Nanobody edits against the nonstructural protein of Dulem virus 197

The binder covers a surface of the Dulem virus 197 nonstructural protein made of two helical stretches, neighbouring strands and the tail that ends the sequence shown, which may be one domain of the protein. The binder is a 125-residue nanobody. All structures and effects described here are computed, and none comes from a binding experiment.

Target sequence: MTIFAIYDLKAKKFVSYYVVDNTADFIRSIVSLVNSGKEENNLVKYSDEFELYKIGVIDSIDGSISALHELVGLLSDFRGAVAHV

Starting nanobody: EVQLQASGGGFVQPGGSLRLSCAASGYTSDYPIMGWFRQAPGKEREFVSAISLRGDPATYYADSVKGRFTISRDNSKNTVYLQMNSLRAEDTATYYCAPSYYFNPSRNSMRPSYWGQGTQVTVSS

The two are predicted to dock like this:
Amino acid sequence: MTIFAIYDLKAKKFVSYYVVDNTADFIRSIVSLVNSGKEENNLVKYSDEFELYKIGVIDSIDGSISALHELVGLLSDFRGAVAHV
Amino acid sequence: EVQLQASGGGFVQPGGSLRLSCAASGYTSDYPIMGWFRQAPGKEREFVSAISLRGDPATYYADSVKGRFTISRDNSKNTVYLQMNSLRAEDTATYYCAPSYYFNPSRNSMRPSYWGQGTQVTVSS
């Protein structure tokens, strides 16, 4: 399983965490959200203030967690992007 | 861990051709996009080309290389190729491949997750 987190550039801290089985589906859902026009969601309205990170992997057999610090992208960079599966 | 091996660089005269290869070892199924970038001495790394790794291939090119460069893939070998024709002195650079979770076709932009080792391309008479 993969751990993603949203970093708030204004607050200078991580604000949301996601544990997912399918990385490609998750990234596609975030790209879709940013392009949805749903401005009631702060990640859409303020997409230039949030970054998406891959921060860990969980081994499904022994439950061990490996830390990562991989910037996926600024959410405003997802405007008009494709994440084909 | 994923490892990327870029190869196929060399010395070539103007108007010549080279074919670069980017072979991936390890697990790359999380990355739907592979891109080529280049960096000339004293300049910033710049986008060259990208290809989708899943589904029907979609290809993208920087304006400076359209019509001269062709990106392709062989998924059975986990390899992406860059065919470089009609080479010019300004194509001299270190060429890098890099995977990404997304590509923005209107900006010709992607954020590489990590970089492979580069291969040197030198175009000189």
């Amino acid at each position: 399983m993969t751990i993603f987190a949203i970093y708030d550039l204004k607050a200078k801290k991580f604000v949301s965490y996601y544990v997912v089985d399918n990385t490609a589906d998750f990234i596609r859902s975030i790209v879709s959200l940013v392009n949805s026009g749903k401005e009631e969601n702060n990640l859409v309205k303020y997409s230039d203030e949030f970054e998406l990170y891959k921060i860990g992997v969980i081994d499904s057999i022994d439950g061990s967690i490996s830390a990562l610090h991989e910037l996926v992208g600024l959410l405003s960079d997802f405007r008009g992007a494709v994440a084909h599966v | 861990e994923v490892q990327l091996q870029a190869s196929g660089g060399g010395f070539v005269q103007p108007g010549g051709s080279l074919r670069l290869s980017c072979a991936a070892s390890g697990y790359t199924s999380d990355y739907p996009i592979m891109g080529w970038f280049r960096q000339a001495p004293g300049k910033e790394r710049e986008f060259v080309s990208a290809i989708s790794l899943r589904g029907d291939p979609a290809t993208y090119y920087a304006d400076s290389v359209k019509g001269r460069f062709t990106i392709s893939r062989d998924n059975s070998k986990n390899t992406v190729y860059l065919q470089m024709n009609s080479l010019r002195a300004e194509d001299t650079a270190t060429y890098y491949c890099a995977p990404s979770y997304y590509f923005n076709p209107s900006r010709n932009s992607m954020r590489p997750s990590y970089w492979g080792q580069g291969t040197q391309v030198t175009v000189s008479s």

Numbering is sequential along each chain, with no antibody scheme. Target residues are marked as such, and all others are the binder's. Each mutant is made from the running best and compared with it, beginning with the starting nanobody.

1. Given Y102V, the mutant is expected to fall short of the running best in binding the target. In CDR3, Y102 rests against target D77, F78 and A81. With valine, the complex cannot be placed reliably, so the new contacts are unknown. A short, branched side chain probably cannot span the surface that the ring covers.

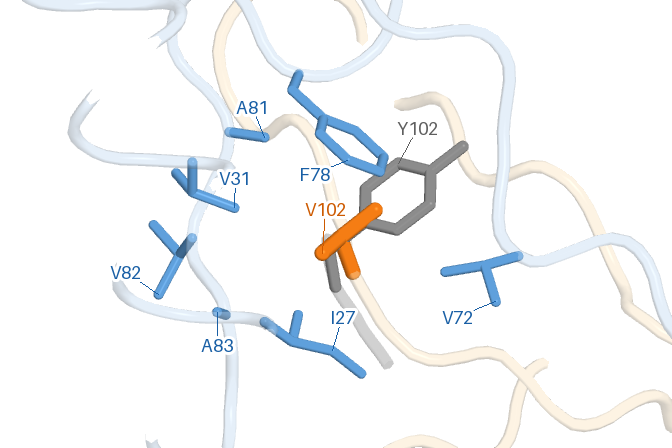
Y102V near target V72, F78 and A81, with the old side chain gray, the new one orange and target residues blue. Only one of the repeated predictions is pictured each time, with dashes for its possible hydrogen bonds; the text counts only contacts that most of the models share.

2. If N104D goes ahead, the running best is predicted to remain the better binder. N104, in CDR3, hydrogen-bonds to the backbone of target D77 and R79 and touches target A81. The mutant has no dependable pose. Aspartate lacks the amide's hydrogen-bond donor and would bring negative charge close to target D77, either of which could explain the loss.

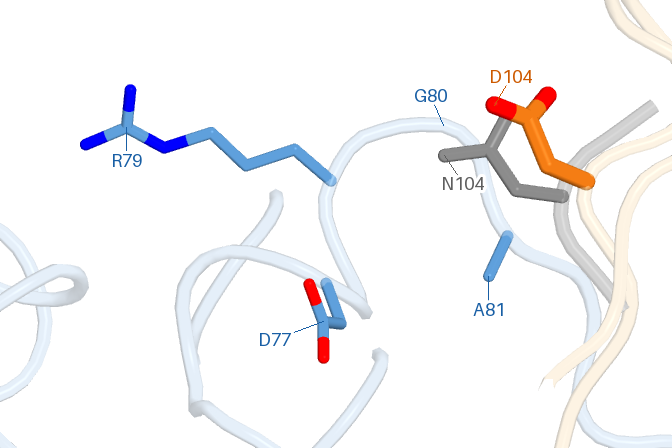
N104D with target D77, R79, G80 and A81.

3. Introducing R54N is predicted to leave binding about intact. This CDR2 position lies against target V85 as either arginine or asparagine, which suggests that the contact needs neither length nor positive charge. The edit is not kept.

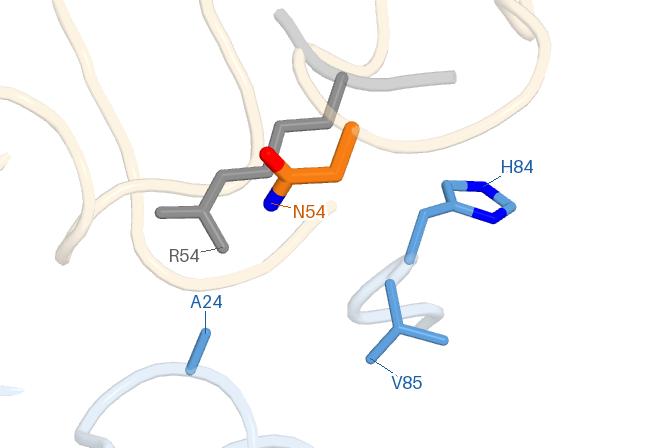
R54N with target A24, H84 and V85.

4. The binder is changed by S106E, with no net effect on predicted binding. S106, in CDR3, has no lasting contact with the target, and glutamate only grazes target G80. The new charge finds no partner, and serine stays.

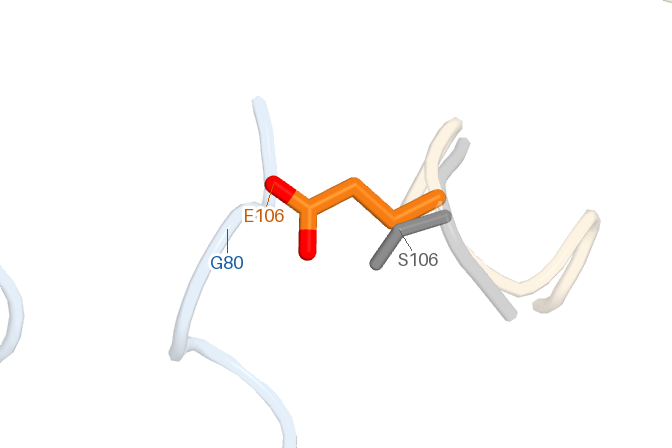
S106E beside target G80.

5. For F103L, the prediction is essentially unchanged affinity. This CDR3 residue forms a backbone-to-backbone hydrogen bond with target V82, which leucine makes just as phenylalanine does. Nearby, I33 and Y60 pick up target H84, while Y102 trades target A81 for V72. The ring at 103 appears dispensable, but the edit is not adopted.

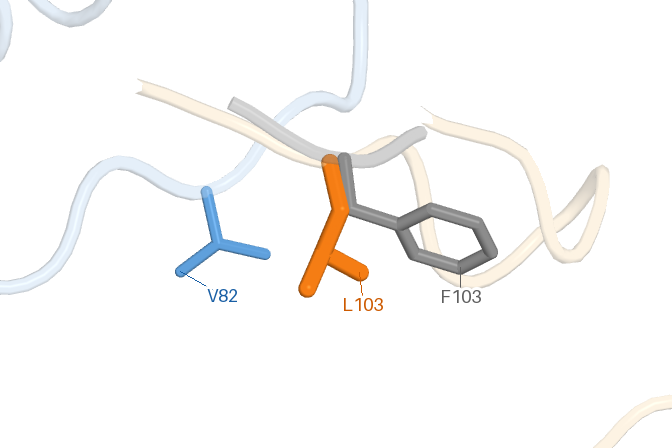
F103L beside target V82.

6. Given P32H, the mutant is expected to roughly equal the running best in binding. P32, in CDR1, only brushes target H84. Histidine lies against target A24, A83 and H84 and hydrogen-bonds to the backbone of target A24 and H84. The contacts do not explain why this fuller interface brings no gain, and proline stays.

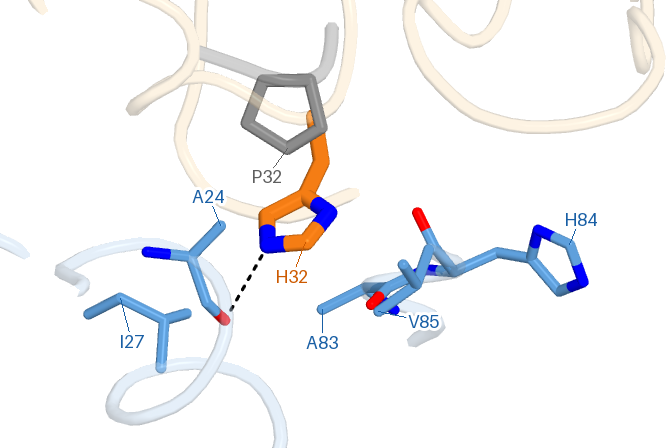
P32H with target A24, A83 and H84.

7. If Y101W goes ahead, the running best is predicted to be matched as a binder. Y101, in CDR3, covers target T23, I27 and V72. Tryptophan covers the same largely nonpolar patch and adds a hydrogen bond to target E70. Either aromatic seems to suit the site, and tyrosine stays.

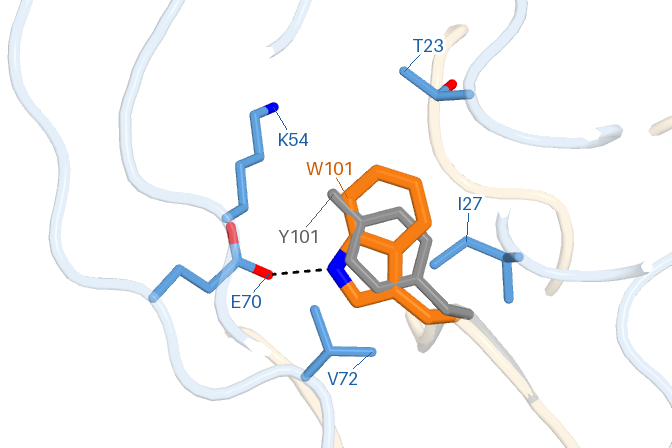
Y101W with target T23, I27, E70 and V72.

8. Introducing P32T is predicted to raise binding. Where proline skims target H84, threonine settles against target A24 and H84. D30 gains a hydrogen bond to target T23 and framework Y60 gains one to target H84, while Y102 loses its packing against target D77. Histidine reaches the same residues without benefit, so the compact threonine may help by letting its neighbours seat better. This mutant becomes the running best.

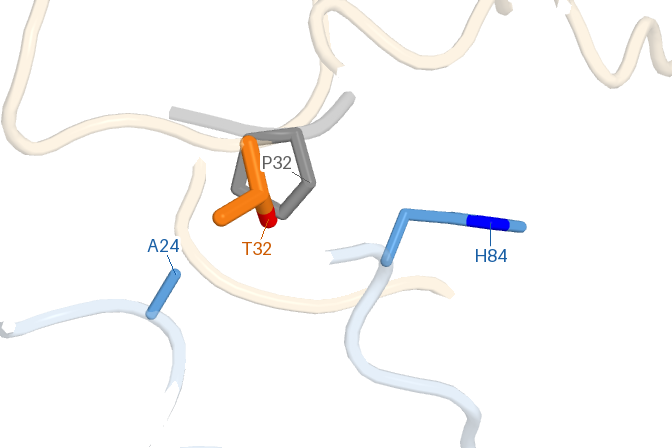
P32T with target A24 and H84.

9. The binder is changed by T32S+R54W+Y101I, and what follows for predicted binding is severe impairment. Beforehand, T32 meets target A24 and H84, R54 meets target A24 and V85, and Y101 covers its patch while hydrogen-bonding to target E70. No reliable pose remains. The edits remove a methyl from CDR1, put a bulky ring in CDR2 and strip a ring and hydroxyl from CDR3, and their effects cannot be separated.

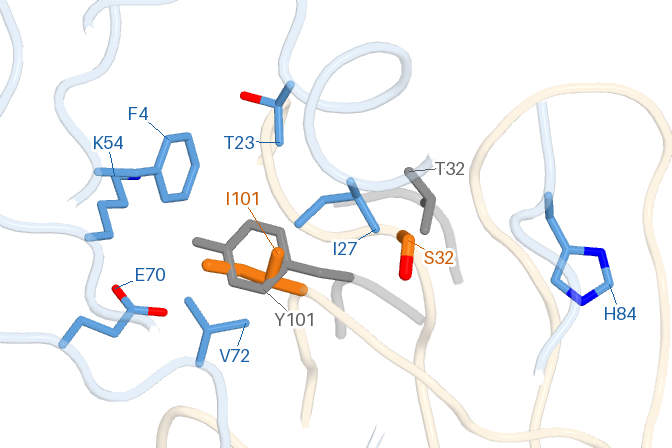
Y101I and T32S with target T23, I27, E70, V72 and H84.

10. For T32P+R54Y+S113D, the prediction is a loss of affinity. Proline touches target A83 in place of A24 and H84, and Y54 keeps target V85 but not A24. In CDR3, D113 loses serine's hydrogen bond to target E70, plausibly through repulsion between acids. D30 lets go of target T23 and K54, and new contacts from Y101, Y102 and N104 do not compensate. Reversing the helpful P32T may contribute, but no edit is isolated.

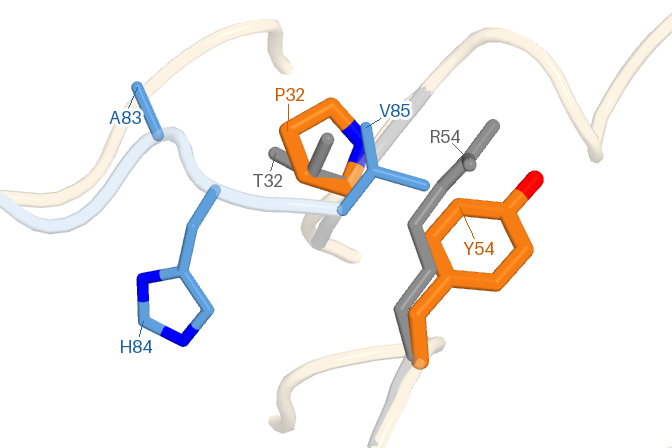
R54Y and T32P with target A83, H84 and V85, the old binder laid onto the new pose.

11. Given P105L, the mutant is expected to surpass the running best in binding. Both residues lie against target V82 from CDR3, but leucine adds a backbone-to-backbone hydrogen bond with target G80. Proline has no backbone NH, so freeing that donor is a likely reason. N104 leaves target A81 and bonds to the backbone of target D77, R107 forms a salt bridge with that aspartate, and Y102 reaches target V72. The edit is carried forward.

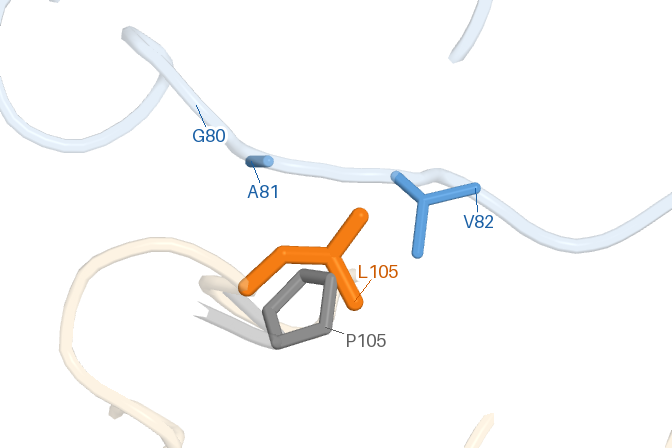
P105L with target G80, A81 and V82.

12. If N104K goes ahead, the running best is predicted to stay the stronger binder. Lysine exchanges asparagine's hydrogen bonds to the backbone of target D77 and R79 for a salt bridge with target D77. R107 loses its own bridge to that residue, although S106 gains a backbone bond with target G80. Since aspartate also fares worse, the site seems to prefer a neutral amide to either charge.

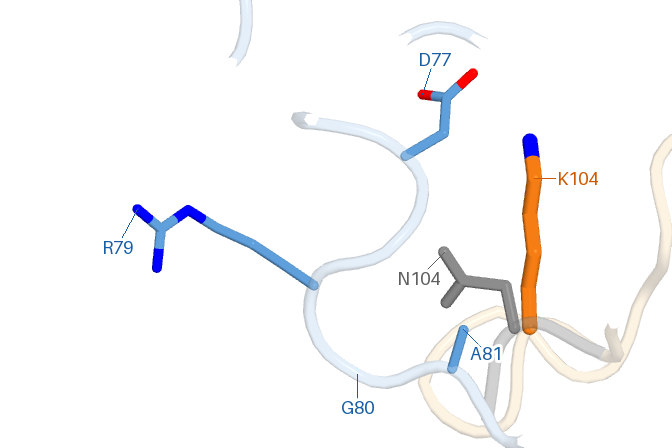
N104K with target D77, R79 and G80.

13. Introducing R54N+A58V+S106E is predicted to strengthen binding. N54 gives up target A24, keeps target V85 and hydrogen-bonds to the backbone of target H84. Also in CDR2, V58 presses against target H84, which alanine only grazes, and Y60 closes in too. E106 sits more firmly against target G80 than serine does. R54N and S106E are each neutral in the starting design, but A58V is never tried alone, so the credit stays with the set. All three are kept.

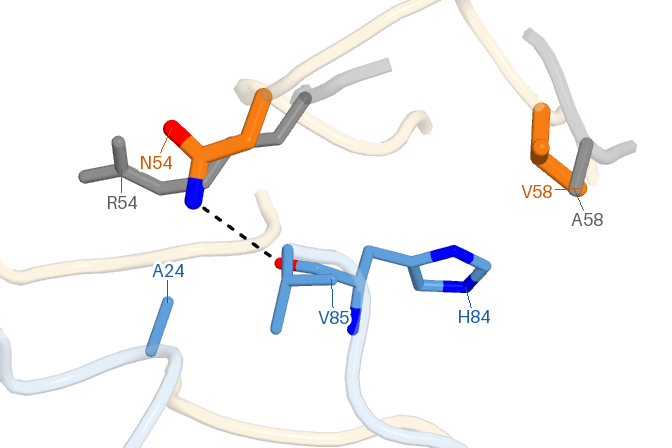
R54N and A58V with target A24, H84 and V85.

14. The binder is changed by D30T+S52G+Y101F, and predicted binding drops sharply. T30 still touches target K54 but loses aspartate's salt bridge to it, along with the hydrogen bond to target T2 and the contact with target T23. In CDR2, G52 has no side chain to set against target H84. F101 covers the same patch as tyrosine but, lacking the hydroxyl, loses hydrogen bonds to target K54 and E70. Lost polar pairing is a plausible cause, though no single edit can be blamed.

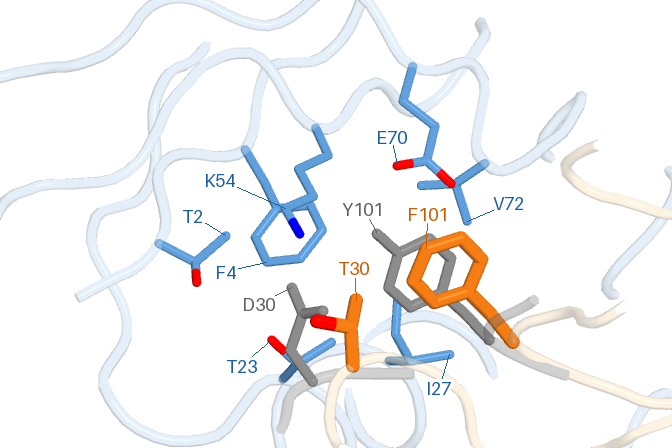
Y101F and D30T with target T2, T23, K54, E70 and V72.

15. For R111N, the prediction is a gain of affinity. R111, in CDR3, forms a salt bridge with target D77 in the starting design, but by now it only skims that residue and target L71 to L74. Asparagine hydrogen-bonds to the backbone of target V72. A short side chain with a definite partner probably serves better than a long, loosely held one. This mutant becomes the running best.

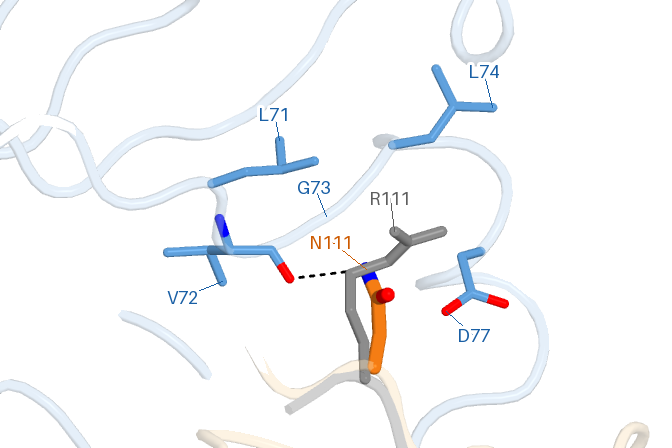
R111N with target L71, V72, G73 and D77.

16. Given Y102W, the mutant is expected to fall far short of the running best in binding. Tryptophan still lies against target D77, F78 and A81, but replaces tyrosine's hydrogen bond to target D77 with one to the backbone of target V72. N104 and N111 rearrange their bonds, and N54 loses the backbone of target H84. With valine also unfavourable, the site appears fitted to tyrosine's size and hydroxyl.

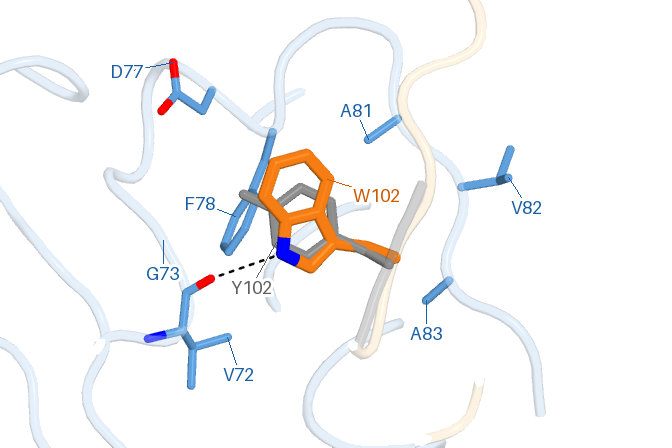
Y102W with target V72, D77, F78 and A81.

17. If G55E goes ahead, the mutant is predicted to bind about as well as the running best. G55, in CDR2, just reaches target V85, and glutamate makes no lasting contact. N54 shifts its hydrogen bond from the backbone of target H84 to that of V85, apparently an even trade. Glycine stays.

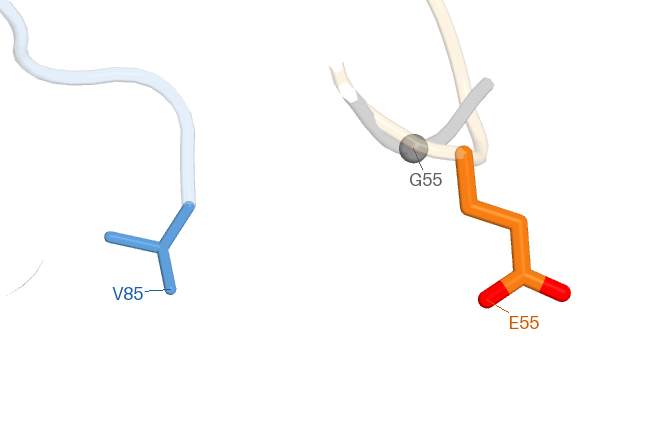
G55E beside target V85.

18. Introducing Y31R is predicted to lower binding greatly. Y31, in CDR1, lies against target E70 and hydrogen-bonds to it. Arginine makes a salt bridge there but also comes close to the positive target K54, and that repulsion may outweigh the bridge. Contacts also shift around target H84, where T32 and I33 gain while N54 and Y60 lose, and T32 leaves target A24.

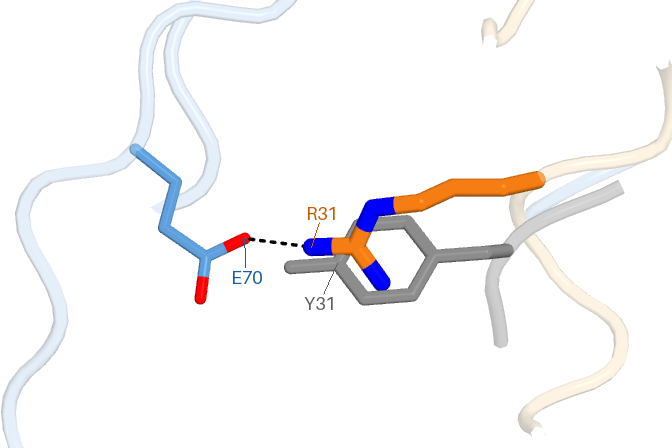
Y31R beside target E70.

19. The binder is changed by E106R, and predicted binding stays about level. Arginine rests against target G80 as glutamate does. Reversing the charge seems to matter little here, and glutamate stays.

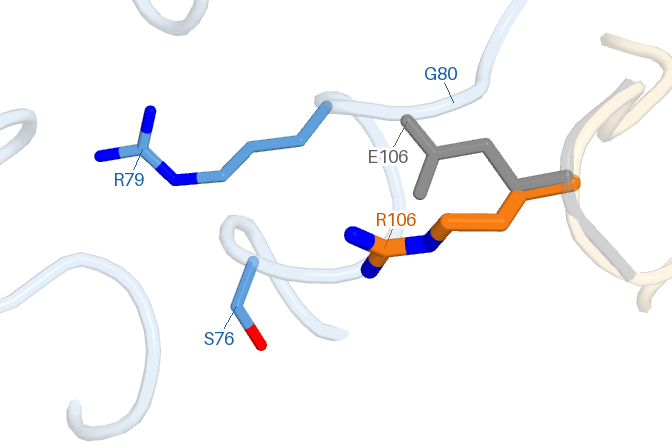
E106R with target S76, R79 and G80.

The best design overall is mutant 15, which carries P32T+R54N+A58V+P105L+S106E+R111N. Its interface is modelled with confidence, and it is predicted to bind far better than the starting nanobody.

Final nanobody: EVQLQASGGGFVQPGGSLRLSCAASGYTSDYTIMGWFRQAPGKEREFVSAISLNGDPVTYYADSVKGRFTISRDNSKNTVYLQMNSLRAEDTATYYCAPSYYFNLERNSMNPSYWGQGTQVTVSS

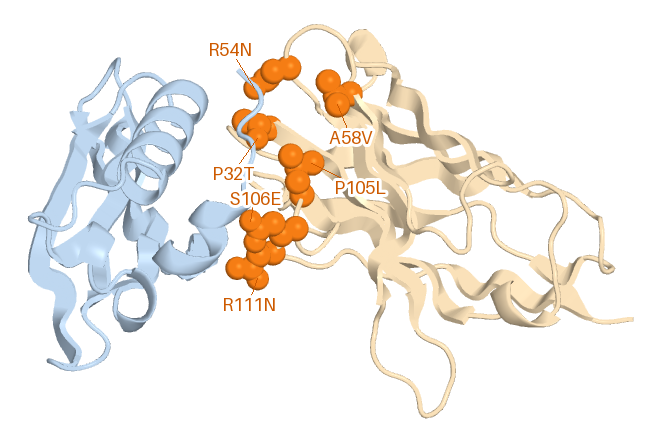
The whole final complex, with the target pale blue, the binder pale orange and the side chains that differ from the start as orange spheres.

For this target, the predictions favor an interface built around CDR3. They favor tyrosine at 102, over target V72, D77, F78 and A81, and an aromatic that can donate a hydrogen bond at 101, over target T23, I27 and V72 and beside E70. Exposed target backbone suits asparagine at 104 and 111 and pairs with the main chain at 103 and 105, where leucine serves at both. R107 supplies a positive partner for target D77.

Outside CDR3, the predictions favor tyrosine at 31 against target E70 and a compact threonine at 32 against target A24. D30 pairs with target K54, while S52, N54, V58 and Y60 surround target H84, though the evidence for these comes mostly from contacts and combined edits. Positions 55 and 106 tolerate the charges tried.

The predictions argue against valine or tryptophan at 102, either charge at 104, proline at 105 and arginine at 31. They also caution against adding a salt bridge that displaces backbone hydrogen bonds or brings a like charge alongside.